# Designing a nanobody against RumA

The target is the 23S rRNA (uracil-5-)-methyltransferase RumA from Bacillota, possibly just one domain of it: MKKVEELKEKPDIIILDPPRDGIHPKAIHKIIDFNPEQFIYVSCKPTSLARDLPIFVERGYKVEKVKCVDMFPMTPHVECVTLMSRVEK

The starting nanobody, numbered sequentially along the chain rather than by an antibody scheme: QVQLVETGGGLVQAGGSLRLSCAASGNISGIVVMGWFRQAPGKQRELVAAILAGGIPAYADSVKGRFTISRDNTKGSVYLQMNSLKPEDTAVYYCAAFLTRSSGGAGGYWGRGTQVTVSS

All structures and effects on binding described here come from computation, and none has been measured.

## The target's helical face and its surroundings

The first design changes binder alanine 50 to proline, in CDR2, and scores far below the starting design, which is the initial parent sequence. The alanine only grazes the target's own Ala50, and with proline the complex cannot be modelled reliably. So little contact is at stake that the likelier cause is proline distorting the binder's backbone.

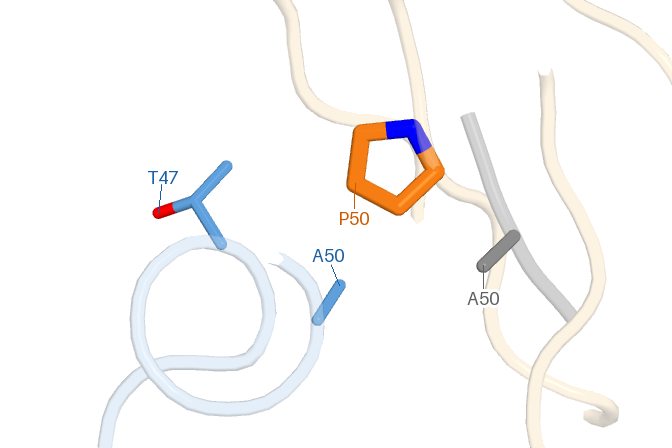
Binder alanine 50 to proline near target Thr47 and Ala50, with the old side chain gray, the new one orange and target residues blue. Dashes in these pictures mark polar contacts in a single prediction; the description keeps to bonds found in a majority of the models.

Changing phenylalanine 98 to histidine, in CDR3, is predicted to be deleterious. Phe98 rests against a nonpolar helical patch formed by target Leu53, Pro54 and Val57, whereas the variant finds no dependable position. Histidine keeps a flat ring but is smaller and more polar, which probably suits this patch poorly.

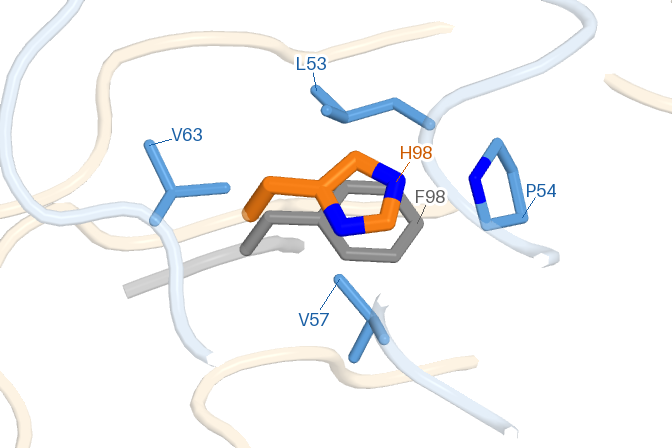
Binder phenylalanine 98 to histidine, with target Leu53, Pro54, Val57 and Val63.

With isoleucine 56 changed to phenylalanine, the design is greatly inferior by the score. This CDR2 isoleucine fits against target Pro46, Cys68 and Val78, where helix and strands meet. The variant's placement is uncertain. Both side chains are hydrophobic, so shape is the likely problem: a broad, rigid ring may not fit where a compact, branched chain does.

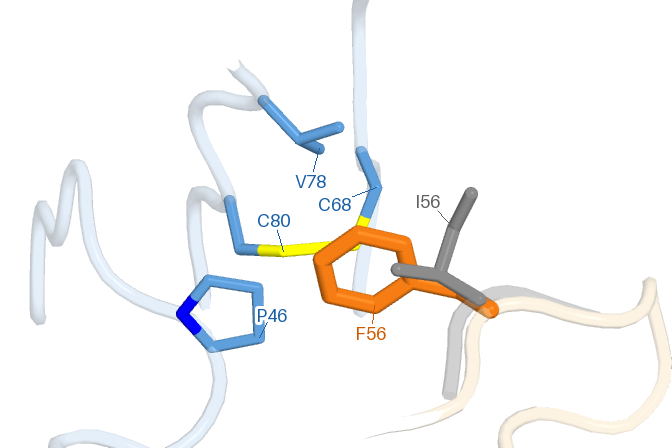
Binder isoleucine 56 to phenylalanine, laid onto the parent's pose, with target Pro46, Cys68, Val78 and Cys80.

## CDR3 between strand and helix

Threonine 100 to tyrosine scores far below the parent sequence. The binder's threonine brushes target Lys62, Val63 and Glu64 on a strand, and the tyrosine variant yields no trustworthy complex. A lightly contacting residue need not have room to grow, and the ring may crowd the loop against this strand.

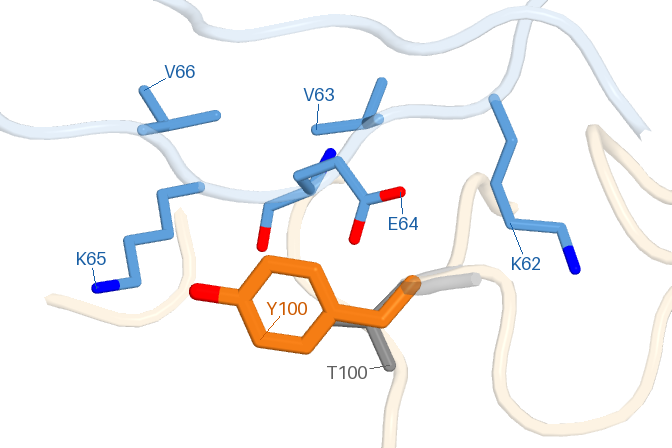
Binder threonine 100 to tyrosine, laid onto the parent's pose, with target residues Lys62 through Val66.

Next door, arginine 101 to isoleucine is predicted to be strongly deleterious. The binder's arginine lies along target Lys62 and Glu64, forms a salt bridge with Glu64, and makes a backbone-to-backbone hydrogen bond with Val63. The variant has no well-defined binding position. Isoleucine cannot pair with the glutamate's charge, and its branching may also alter the loop.

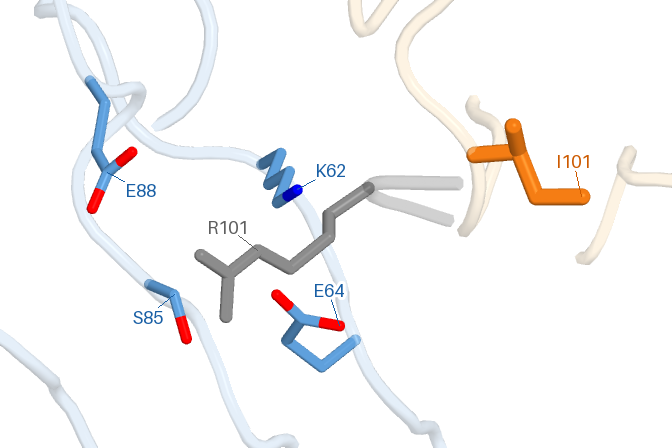
Binder arginine 101 to isoleucine, with target Lys62, Glu64, Ser85 and Glu88.

Back at the helix, phenylalanine 98 to tryptophan is far inferior by the score. The fit against target Leu53, Pro54 and Val57 gives way to an unreliable model, suggesting that the double ring is too bulky here.

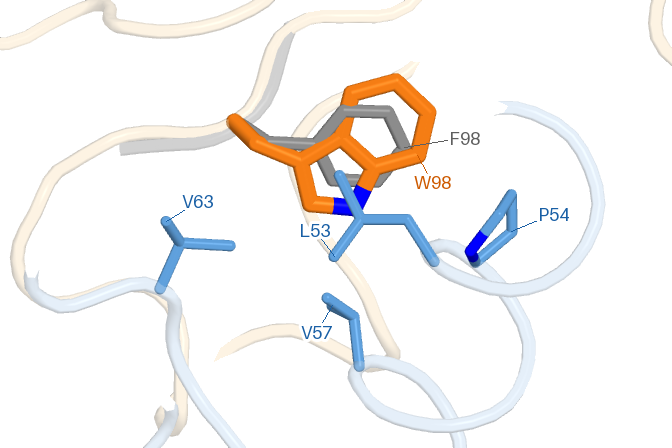
Binder phenylalanine 98 to tryptophan, laid onto the parent's pose, with target Leu53, Pro54, Val57 and Val63.

The design with phenylalanine 98 changed to tyrosine also scores far below the parent sequence. Only a hydroxyl is added, yet the binder can no longer be placed with confidence. That group may clash, or be buried against the nonpolar patch without a hydrogen-bond partner.

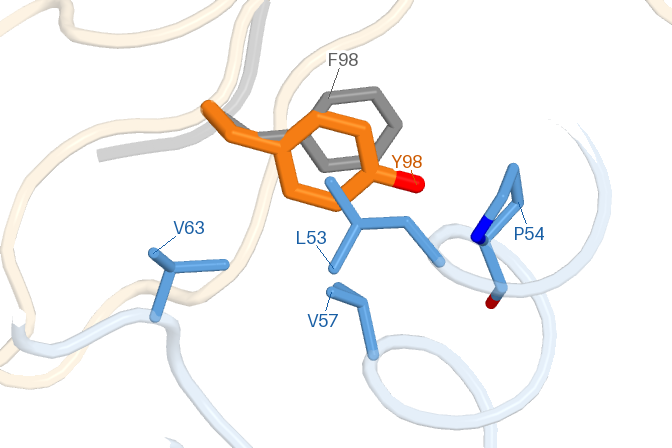
Binder phenylalanine 98 to tyrosine, laid onto the parent's pose, with target Leu53, Pro54, Val57 and Val63.

## CDR2 and CDR1 at the interface edge

For tyrosine 59 to aspartate, in CDR2, the predicted effect is severely deleterious. Tyr59 makes only glancing contact with target Thr47, and the variant gives no credible complex. That contact hardly explains the drop; the ring may instead support the nanobody's own structure.

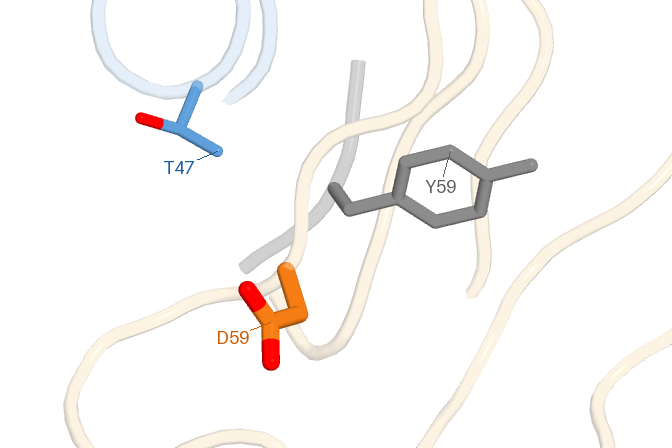
Binder tyrosine 59 to aspartate, with target Thr47.

Proline 57 to leucine, also in CDR2, is predicted to be beneficial. Both residues merely skim target Pro46. Elsewhere, binder Leu52 gains contact with target Leu49, while binder Val32 loses target Val63. The benefit therefore looks indirect, perhaps through a shift in how CDR2 sits. This design becomes the parent sequence.

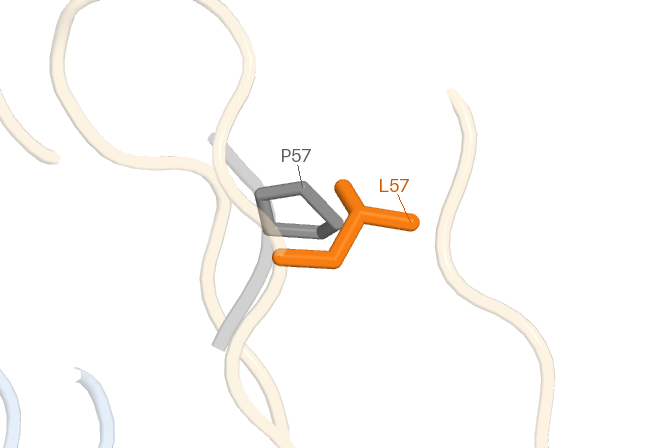
Binder proline 57 to leucine, with no target residue close enough to draw.

In CDR1, valine 32 to isoleucine scores below the new parent sequence. Either side chain rests against target Val66, so the extra carbon wins no new partner, and the contacts do not explain the decline.

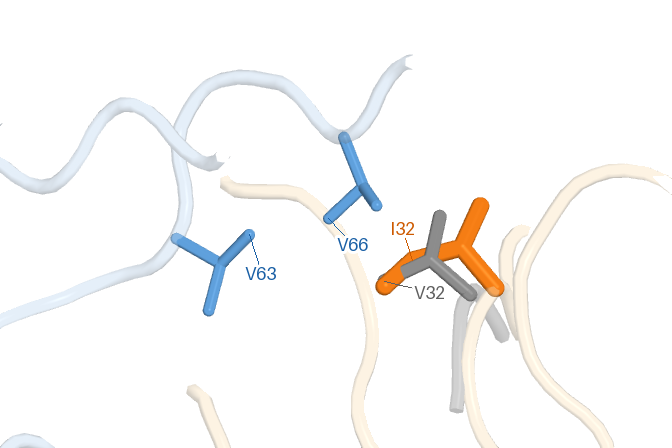
Binder valine 32 to isoleucine, with target Val63 and Val66.

Changing binder leucine 57 to valine is inferior by the score. The faint contact with target Pro46 fades, and over in CDR3, Arg101 loses its hydrogen bond to target Val63 along with its packing and salt bridge at Glu64. Valine branches closer to the backbone than leucine, which may change CDR2's shape and tilt the whole binder.

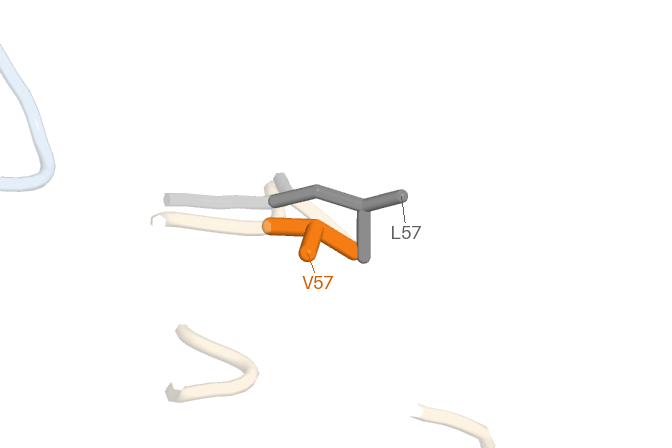
Binder leucine 57 to valine, with no target residue close enough to draw.

## Around target Leu53 and Val57

Phenylalanine 98 to arginine is predicted to be highly deleterious. The ring's contacts with target Leu53, Pro54 and Val57 are replaced by no dependable arrangement. Burying a charge against this nonpolar surface is probably costly.

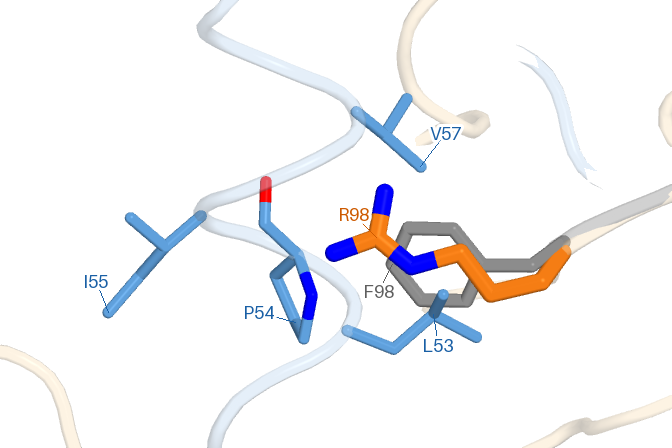
Binder phenylalanine 98 to arginine, laid onto the parent's pose, with target Leu53, Pro54, Ile55 and Val57.

Further along CDR3, glycine 107 to isoleucine falls far below the parent sequence in score. The glycine lightly touches target Val57 and Lys62, and the variant cannot be positioned reliably. The loop may need glycine's backbone flexibility, or simply lack space for a side chain.

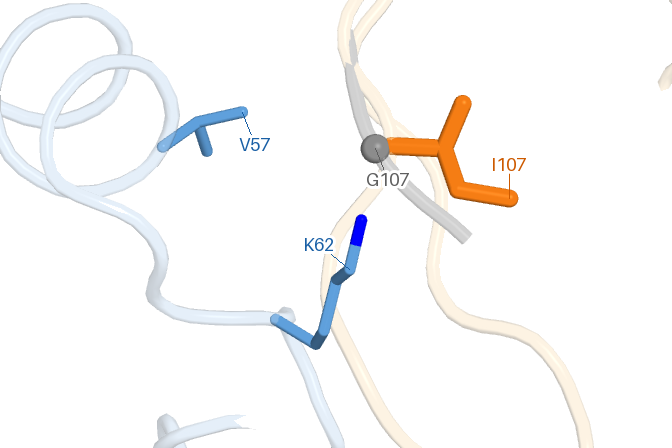
Binder glycine 107 to isoleucine, laid onto the parent's pose, with target Val57 and Lys62.

The design carrying phenylalanine 98 to leucine is inferior by the score. Leucine keeps target Leu53 and Pro54 but no longer reaches Val57. Binder Val33, Leu52 and Trp110 also lose their contacts with target Leu53, Cys68 and Pro54, respectively. Together, the substitutions at 98 suggest that this patch favors both phenylalanine's nonpolar character and its particular size.

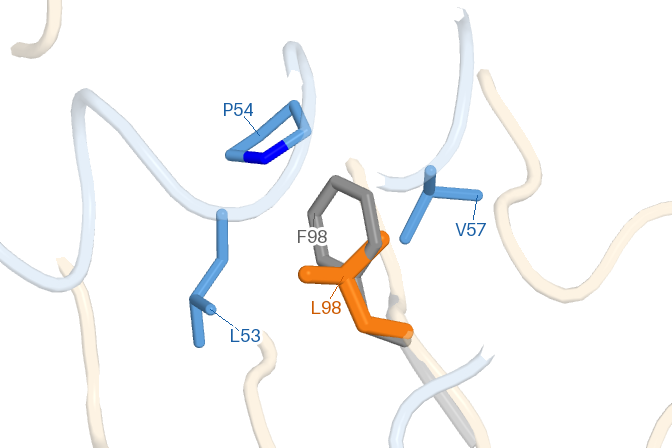
Binder phenylalanine 98 to leucine, with target Leu53, Pro54 and Val57.

Valine 33 to methionine, in CDR1, scores above the parent sequence. Valine reaches only target Leu53, whereas methionine spreads across target Ala50, Leu53 and Pro54. Its long, flexible, nonpolar chain plausibly fills space along the helix. This seems to outweigh the contacts lost between binder Leu52, Thr100 and Trp110 and target Cys68, Glu64 and Pro54, respectively. Met33 joins Leu57 in the parent sequence.

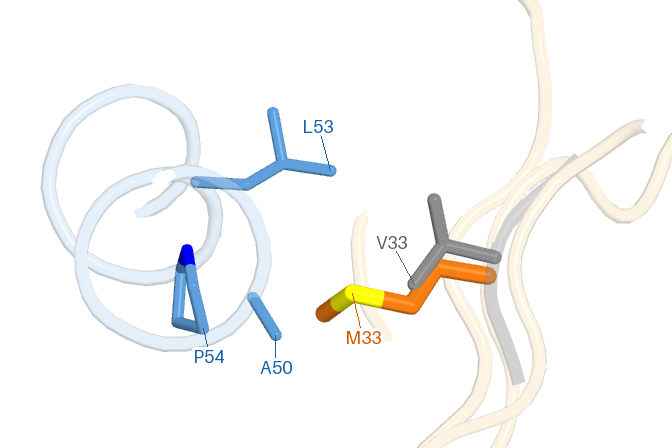
Binder valine 33 to methionine, with target Ala50, Leu53 and Pro54.

## CDR3 along the target strand

With leucine 99 changed to serine, the design is superior by the score. The leucine grazes target Val63, and serine grazes Lys62 and Val63, but the larger change is next door. Binder Thr100 gains a backbone hydrogen bond to target Lys62 and settles against Val63 and Glu64. Binder Arg101 gives up its packing against Lys62 and Glu64 and its hydrogen bond to Val63. A small, polar residue at 99 may let the loop lie differently along the strand. Ser99 is carried forward.

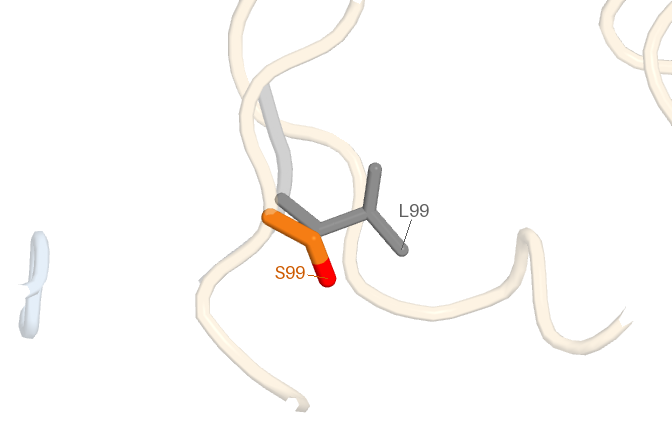
Binder leucine 99 to serine, with no target residue close enough to draw.

Serine 99 to tyrosine is predicted to be deleterious. Tyrosine only skims target Val63, and the exchange reverses: binder Thr100 loses those strand contacts and Arg101 regains its own. Since leucine and tyrosine both give the Arg101 arrangement, and tyrosine shares serine's hydroxyl, small size is probably what matters.

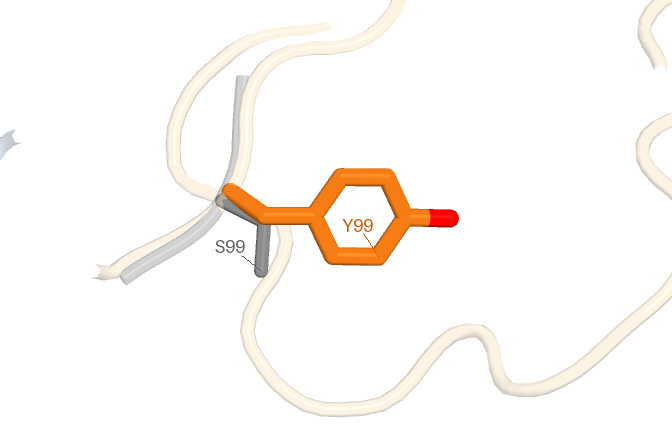
Binder serine 99 to tyrosine, with no target residue close enough to draw.

## The assembled interface

The best design combines proline 57 to leucine, valine 33 to methionine and leucine 99 to serine. It scores far above the starting design, and its predicted interface is moderately confident.

Its sequence is: QVQLVETGGGLVQAGGSLRLSCAASGNISGIVMMGWFRQAPGKQRELVAAILAGGILAYADSVKGRFTISRDNTKGSVYLQMNSLKPEDTAVYYCAAFSTRSSGGAGGYWGRGTQVTVSS

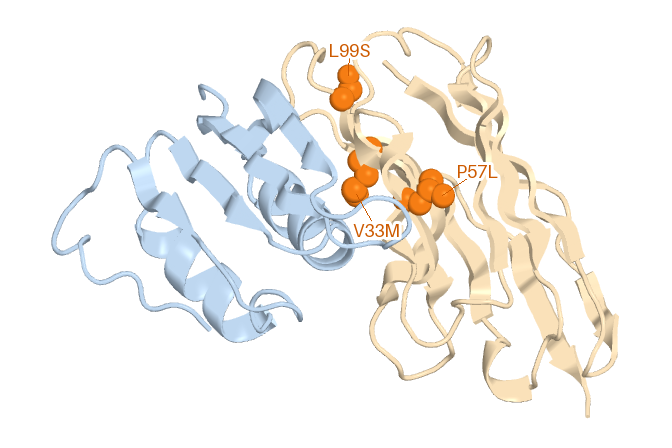
The final complex, with the target pale blue, the binder pale orange and the side chains that differ from the start shown as orange spheres.

## What this target wants from a binder

The predictions favor closely fitted nonpolar side chains along the target's helical face. Flexible Met33 covers target Ala50, Leu53 and Pro54, while Phe98 meets Pro54 and Val57. Framework residues contribute too, although none is varied here: binder Phe37 and Trp110 flank target Pro54, Leu47 lies against Thr47, Ala50 and Arg51, and Arg45 pairs with Glu58.

In CDR2, the models favor branched Ile56 against target Pro46 and Val78, and leucine at 57 for an apparently indirect benefit. Binder Leu52 and Ala58 add nonpolar contact with the helix, while Val32 and Ala53 meet target Val66. Along the target's Lys62 to Glu64 stretch, the preference is for small Ser99, with Thr100 making the strand contacts.

The predictions argue against replacing Phe98 with larger, smaller, polar or charged residues, and against added bulk at binder positions 32, 56, 99, 100 and 107. They also disfavor proline at 50, valine at 57, aspartate at 59 and, at least in the starting design, isoleucine at 101. Even positions with little direct contact can strongly affect predicted binding.